A minibinder and its variants against a CheY-like response regulator

Our starting design was a minibinder of 65 residues that rested its first and third helices against the target, a response regulator with a CheY-like receiver from Gammaproteobacteria. All the structures and outcomes here came from computational prediction, and none from measurement.

The target sequence: MSFKLLIVDDSQVCLMLTRGYVQSFRPDWSCSTAGSAEEAMTLIELQHFDAYSLDYNLPGRNGLELARWIRGRDQHCFIGLLTSNIMNYIEDQAMTDKINYYRKPAKPDVIQQFVSDIERYTLCT

The starting binder: PPLTSEEQERRGMRVMEELADLLMKGKINEAEARAMARRELKDSPEMLDMALEAIKVVMPELAAQ

Predicted starting complex, target first:
Amino acid sequence: MSFKLLIVDDSQVCLMLTRGYVQSFRPDWSCSTAGSAEEAMTLIELQHFDAYSLDYNLPGRNGLELARWIRGRDQHCFIGLLTSNIMNYIEDQAMTDKINYYRKPAKPDVIQQFVSDIERYTLCT
Amino acid sequence: PPLTSEEQERRGMRVMEELADLLMKGKINEAEARAMARRELKDSPEMLDMALEAIKVVMPELAAQ
């Protein structure tokens, strides 16, 4: 089975860019996309994902709330939270639930770091 | 006073998203989008590169070929 990543962002261009950068680094990964927390939750109920890239600014339920919902269901997956506005309380909450934090814009070097962190996380088999 | 790196990145993201939205709605063509990117982001090479890549990935998704 291929490694499964879910990318969640309400910006279609950001979804396409992030998927493109991830696939350039790991063409063997299966990347799914969702435009909202609700769409993401529907997909997660239908299949397993090994890792998540969550934009903080999602319509309705924000990315941190979605990350916590995911963590409550899966203690072992890798969760990345991407935000353009960093506040100390958001960072503290992300650390509490072992959520990995990344600064937008999701430039190639940010996505490369995200992929590298996942690789280190999963390397210990 | 010059914009900080973070302010340049936020502006660059807004420009990039505007370009992609205008392209996807058919309000500008690819040449116009690239010209806007070069004009708006000439002082931010990394954001210009991202905007040009955004234009490139949007073009295959347009159904109006």
């Amino acid at each position: 089975m291929s490694f499964k990543l879910l990318i969640v962002d309400d910006s279609q261009v950001c979804l396409m860019l992030t998927r493109g950068y991830v696939q350039s680094f790991r063409p063997d990964w299966s990347c799914s996309t969702a435009g909202s927390a609700e769409e993401a939750m529907t997909l997660i109920e239908l299949q397993h994902f090994d890792a998540y890239s969550l934009d903080y600014n999602l319509p309705g339920r924000n990315g941190l709330e979605l990350a916590r919902w995911i963590r409550g269901r899966d203690q072992h997956c890798f969760i990345g939270l991407l935000t353009s506005n960093i506040m100390n309380y958001i960072e503290d909450q992300a650390m509490t639930d072992k959520i990995n934090y990344y600064r937008k814009p999701a430039k190639p070097d940010v996505i490369q770091q995200f992929v590298s962190d996942i690789e280190r996380y999963t390397l210990c088999t | 006073p010059p914009l900080t790196s973070e302010e340049q990145e936020r502006r660059g993201m807004r420009v990039m998203e505007e370009l992609a939205d205008l392209l996807m709605k058919g309000k500008i063509n690819e040449a116009e989008a690239r010209a806007m990117a070069r004009r708006e982001l000439k002082d931010s090479p990394e954001m210009l590169d991202m905007a040009l890549e955004a234009i490139k990935v949007v073009m295959p998704e347009l159904a109006a070929q």

The binder covered two neighbouring surfaces. Along a target helix, binder Met24 lay against Gln12, Ala20 against Val13, Met16 and Ala54 against Leu17, and Glu53 against Leu17 and Tyr21, while Val58 and Glu61 met the target's own Met16. On a target loop, binder Glu9, Met13 and Met47 gathered around Pro105, Met50 leaned on Lys107, and Glu9 and Glu46 formed salt bridges with that lysine. This design was our first reference, meaning the best design so far, on which each change was made and against which it was judged.

For the Glu9Pro design, changed in the binder's first helix, binding was expected to be weaker than the reference's. Glu9 had touched target Pro105 and paired with Lys107, whereas the variant could not be placed reliably. Proline removes the charge and tends to disrupt a helix, and either effect could have mattered.

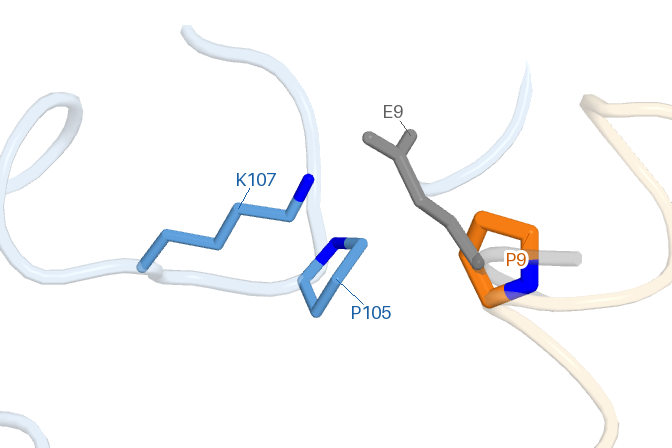
Binder Glu9Pro, with the old side chain in gray, the new one in orange, and target Pro105 and Lys107 in blue. In every panel, a dashed line is a polar contact in that particular model; the description keeps to bonds found in a majority of the models.

A quick look at Ala54Asp, in the third helix, suggested that it hurt predicted binding. The alanine had sat against target Leu17. No dependable structure emerged for the variant, but pressing a carboxylate against leucine would plausibly cost it water and offer nothing in return.

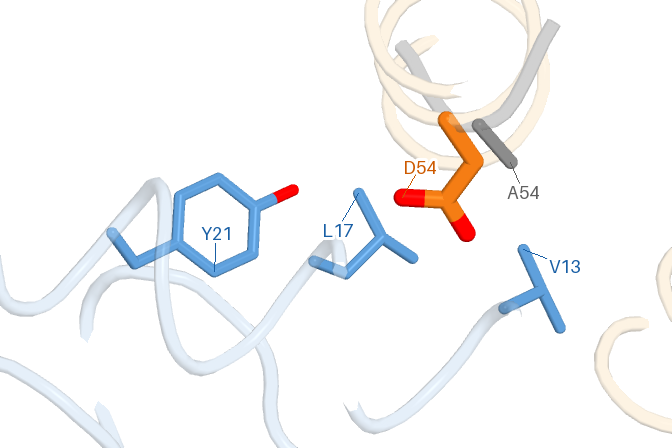
Binder Ala54Asp, laid onto the reference pose, near target Val13, Leu17 and Tyr21.

Once Glu61Asp was made, farther along the third helix, binding was expected to decrease relative to the reference. Glu61 had rested on target Met16, and the new arrangement was uncertain. Aspartate keeps the charge but is a carbon shorter, so reach may have been important.

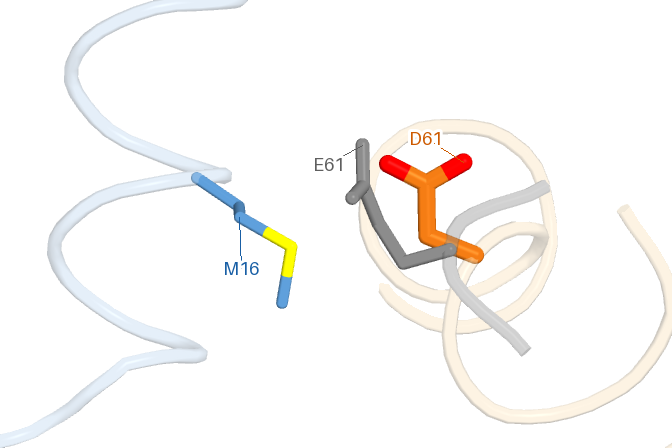
Binder Glu61Asp, laid onto the reference pose, beside target Met16.

On Met50Ser, also in the third helix, the computed verdict was detrimental. Methionine had lain against target Lys107, whose long hydrocarbon stem suits a nonpolar neighbour. Small, polar serine probably could not supply that packing, though there was no trustworthy model to confirm it.

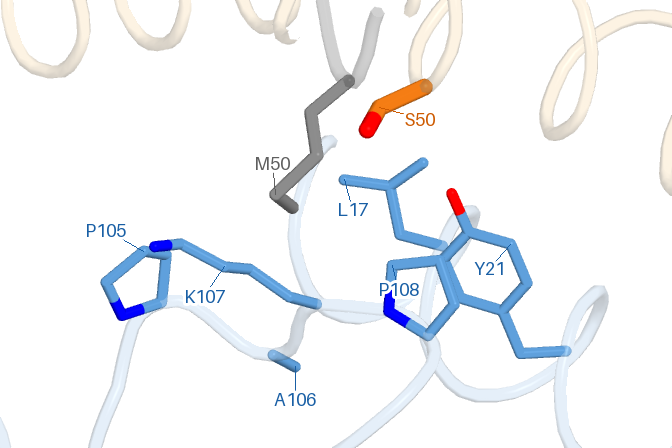
Binder Met50Ser with target Leu17, Tyr21 and Pro105 through Pro108.

As a result of Glu46Tyr, a turn earlier in that helix, predicted affinity toward the target was lost. Glu46 had formed a salt bridge with target Lys107, which neutral tyrosine cannot do. That was the likely cause, although the variant's placement remained unresolved.

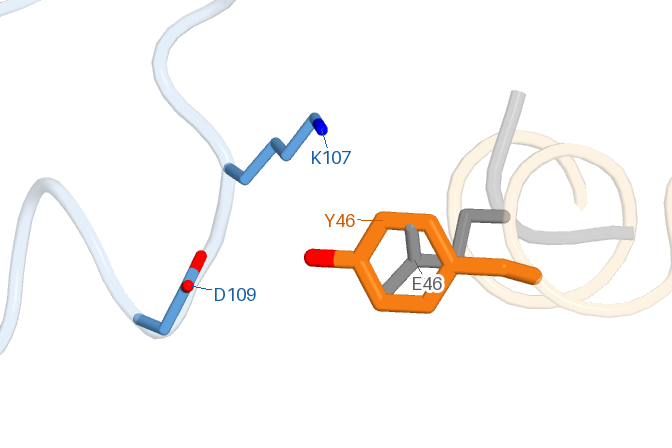
Binder Glu46Tyr near target Lys107 and Asp109.

With Val57Arg introduced into the third helix, what we saw in the prediction was steady binding. Valine had only grazed target Met16 and Leu17, and arginine only grazed Gly20, while binder Ala20 lost its contact with target Val13. Position 57 seemed to contribute little in either form, and the reference stayed as it was.

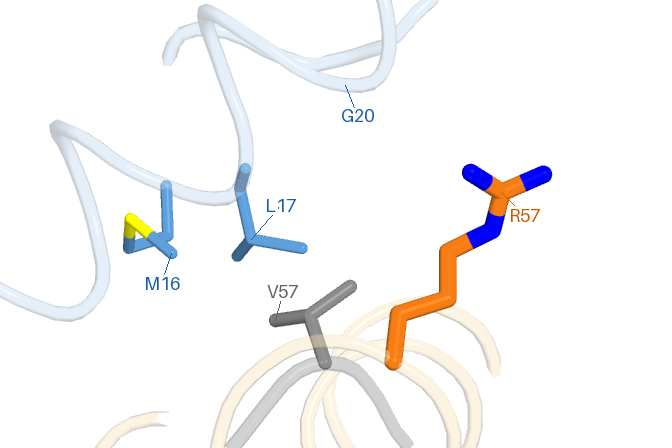
Binder Val57Arg near target Met16, Leu17 and Gly20.

For Glu9Gln, we had an expectation of weaker binding than the reference's. Glutamine is about the size of glutamate and is comfortable in a helix, but cannot form the salt bridge with target Lys107. The complex was too uncertain to inspect, yet this result and the proline one together pointed to a need for negative charge.

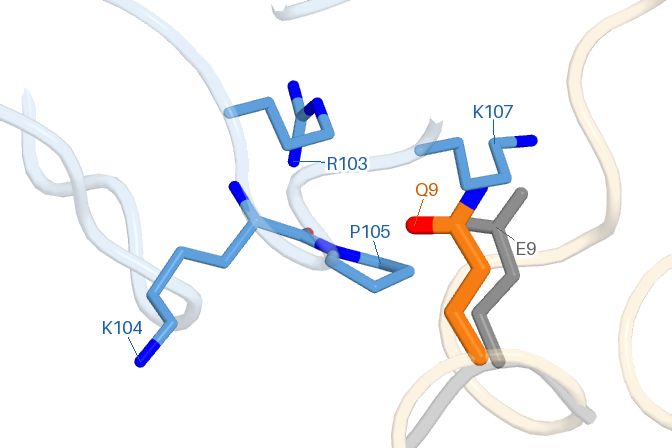
Binder Glu9Gln, laid onto the reference pose, with target Arg103, Lys104, Pro105 and Lys107.

At a glance, Glu61Val seemed to hurt modelled binding. Valine might sound like a good partner for target Met16, where the glutamate had rested, but it yielded no reliable complex. Both valine and aspartate are shorter than glutamate, which again suggested that length mattered.

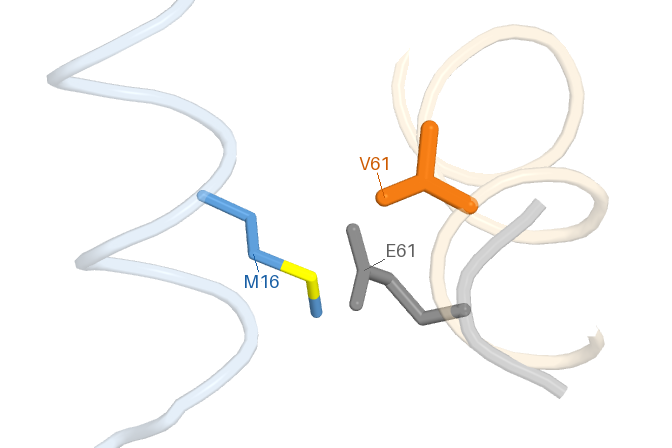
Binder Glu61Val, laid onto the reference pose, beside target Met16.

Once Ala20Tyr was placed in the first helix, binding was expected to increase greatly over the reference. Alanine had reached only target Val13, while tyrosine spread across Gln12, Val13 and Met16. The broad ring apparently covered a stretch of the target helix that a methyl group had left open. This design became the reference.

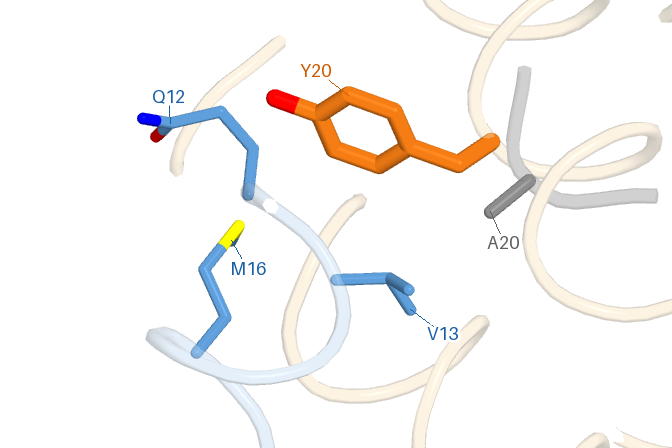
Binder Ala20Tyr with target Gln12, Val13 and Met16.

The computed verdict on Glu17Ala, a turn away from that tyrosine, was strongly detrimental. In the reference, binder Glu17 made a hydrogen bond to target Ser11 and lay against Val13. Alanine cannot make that bond, and the variant had no well-defined position on the target, so this reference seemed to depend on the glutamate.

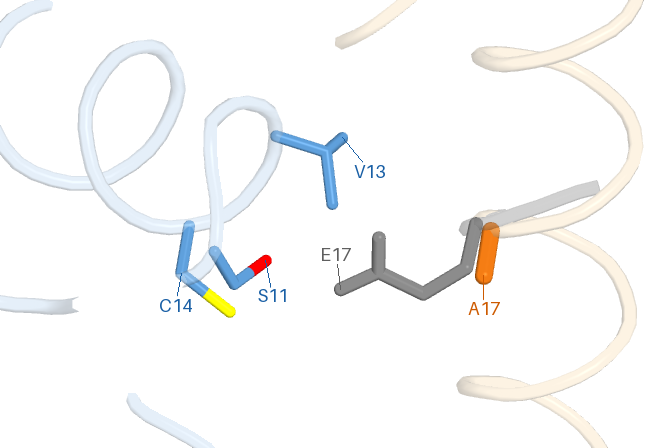
Binder Glu17Ala, laid onto the reference pose, near target Ser11, Val13 and Cys14.

As a result of Glu53Phe, in the third helix, a great deal of predicted affinity was gained. Glutamate had lain against target Leu17 and Tyr21, while phenylalanine settled over Gly20 and Tyr21. Glycine leaves a flat opening on a helix, and with a tyrosine next door, that spot probably suited a ring much better than a charge. Elsewhere, binder Glu9 gained a salt bridge with target Arg103. The new reference carried both Tyr20 and Phe53.

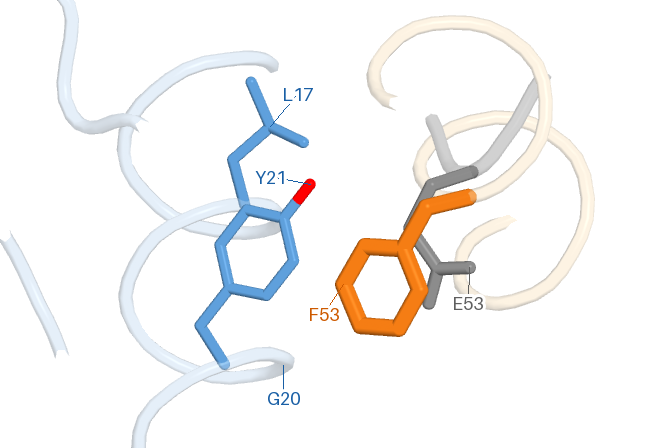
Binder Glu53Phe with target Leu17, Gly20 and Tyr21.

When Met50Phe was introduced, we saw much looser predicted binding. Methionine had been resting on target Lys107 and Pro108. The ring kept Lys107 but exchanged Pro108 for Leu17 and Tyr21. Binder Val57 also reached target Gly20, and binder Glu46 was no longer near the like charge of target Asp109. These contacts did not explain so large a drop, though a rigid ring may have fitted less easily than a flexible chain.

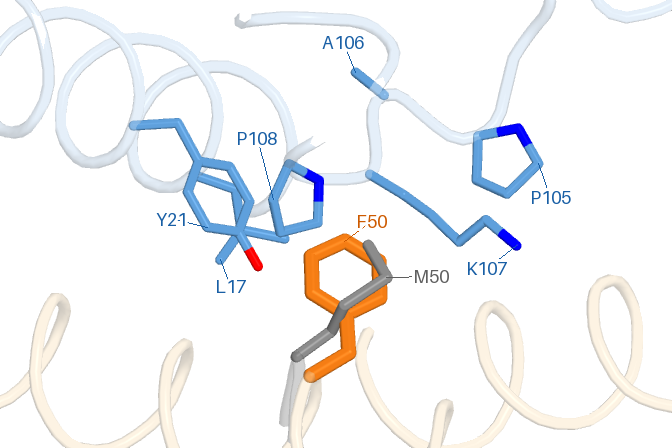
Binder Met50Phe with target Leu17, Tyr21 and Pro105 through Pro108.

For the Ala54Leu design, binding was expected to be stronger than the reference's. Alanine had touched target Leu17 alone, and leucine reached Val13 as well. Filling out this hydrophobic patch seemed to outweigh the loss of contact between binder Tyr20 and target Met16. Leu54 joined Tyr20 and Phe53 in the reference.

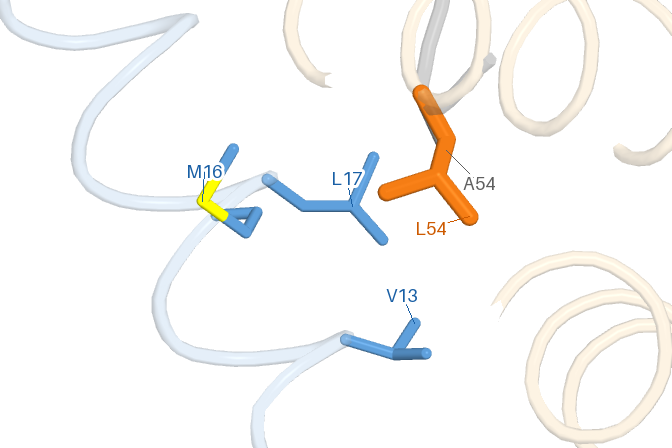
Binder Ala54Leu with target Val13, Met16 and Leu17.

A quick pass on Leu54Glu indicated that it hurt predicted binding. Glutamate still touched target Val13 but gave up Leu17. As with the earlier aspartate here, an acid was probably a poor match for an oily surface, and leucine was kept.

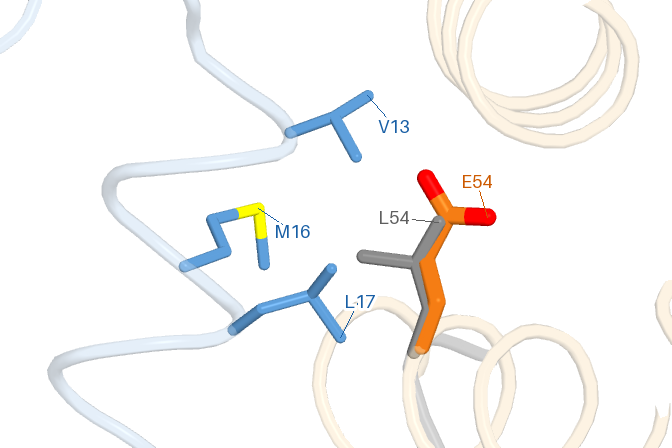
Binder Leu54Glu with target Val13, Met16 and Leu17.

Once Phe53Arg was considered, binding was expected to fall below the reference's. In place of the ring over target Gly20 and Tyr21, arginine ran along Leu17 and Tyr21 and made a hydrogen bond to the backbone of Gly20. That bond apparently did not repay the lost aromatic packing. Both a negative and a positive side chain had now ranked below phenylalanine here.

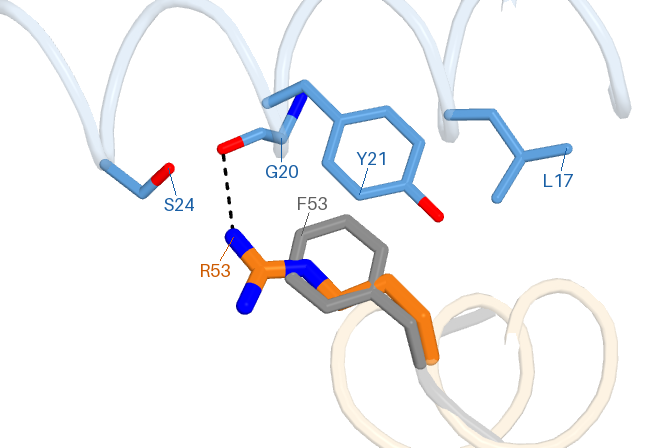
Binder Phe53Arg with target Leu17, Gly20, Tyr21 and Ser24.

Glu17Ala then came up again, on the reference that now included Phe53 and Leu54, and the computed verdict was inconsequential. The hydrogen bond to target Ser11 disappeared and alanine merely brushed Val13, yet a change that had been very costly made little difference. Perhaps the added packing on the third helix held the binder in place without it, though we could not assign that to either residue alone. Glu17 stayed in the reference.

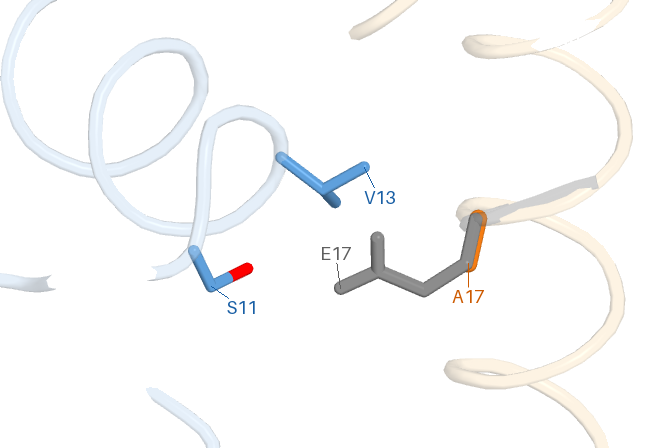
Binder Glu17Ala near target Ser11 and Val13.

As a result of Met50Tyr, predicted affinity was lost. Tyrosine touched target Lys107 and Pro108 just as methionine had, but the first helix's contacts shifted. Binder Met16 gained target Val13 and Leu17, while binder Glu9 lost its salt bridge with Arg103 and its packing against Lys107, and binder Met13 came off Pro105. The bulkier residue may have unsettled the binder's seat on the target loop.

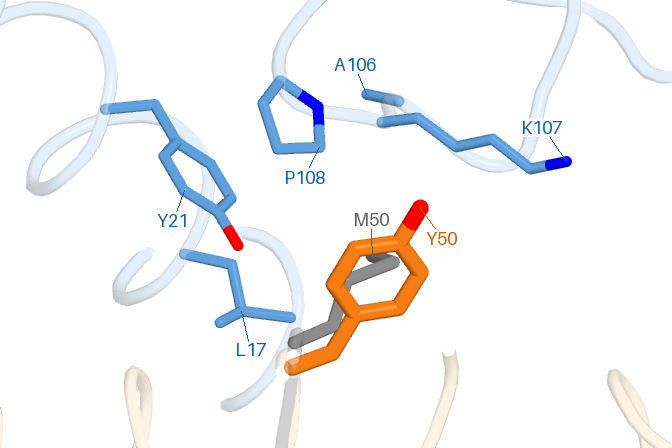
Binder Met50Tyr with target Leu17, Tyr21, Ala106, Lys107 and Pro108.

With Met13Ile introduced into the first helix, modelled binding held steady. Isoleucine took over the contact with target Pro105, suggesting that either hydrophobic side chain could serve. Binder Glu17 lost its hydrogen bond to target Ser11 at no evident cost. The change was not carried forward.

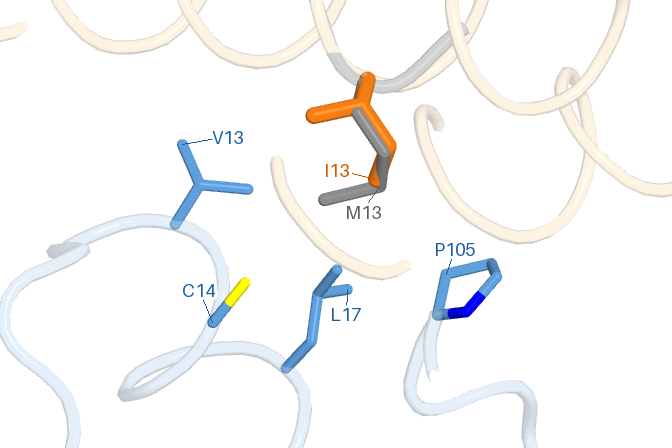
Binder Met13Ile with target Val13, Cys14, Leu17 and Pro105.

For Glu17Asp, binding was expected to be on par with the reference's. The shorter acid only skimmed target Ser11 and Val13, giving up the hydrogen bond and the closer packing. This agreed with the alanine result on the same reference, which again remained in place.

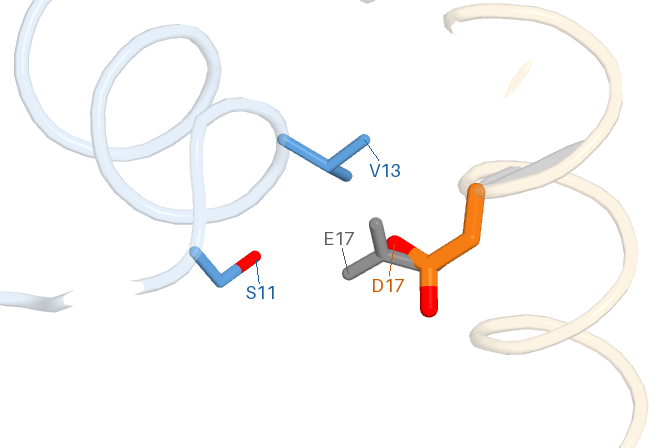
Binder Glu17Asp near target Ser11 and Val13.

The best design overall therefore carried Ala20Tyr, Glu53Phe and Ala54Leu. It ranked far above the start in predicted binding, and its interface was modelled with confidence.

Its sequence: PPLTSEEQERRGMRVMEELYDLLMKGKINEAEARAMARRELKDSPEMLDMALFLIKVVMPELAAQ

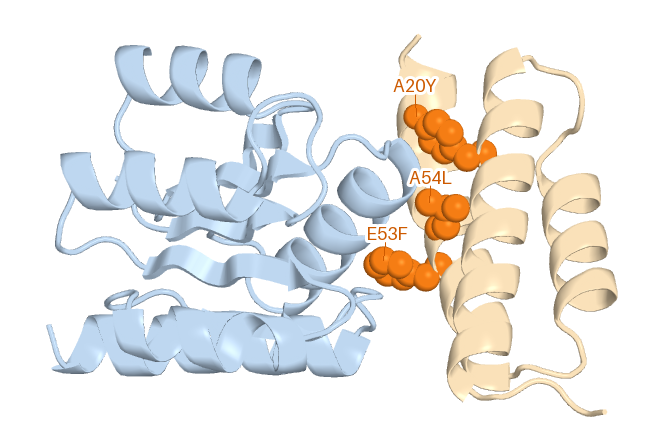
The whole final complex, with the target in pale blue, the binder in pale orange, and binder Tyr20, Phe53 and Leu54 as orange spheres.

So what did this target want from a binder? Along its helix, the predictions favored substantial aromatic and hydrophobic side chains: tyrosine at binder position 20 over target Gln12 and Val13, phenylalanine at 53 over Gly20 and Tyr21, and leucine at 54 against Val13 and Leu17. They also favored the long acid at binder position 61, which in the final design joined Val57 and Val58 around target Met16 and formed a salt bridge with target Arg19.

At the target loop, they favored glutamates at binder positions 9 and 46, both paired with target Lys107 and the first also with Arg103, together with a flexible methionine at 50 against Lys107 and Pro108. Binder position 13 accepted methionine or isoleucine against target Pro105. Binder Glu17 mattered greatly in an earlier design but was replaceable in the best one, so tolerance depended on the rest of the interface. The things to avoid, as far as these predictions went, were removing the acids at 9 and 46, shortening the side chain at 61, putting charge at 53 or an acid at 54, and trading the methionine at 50 for either a small polar residue or an aromatic ring.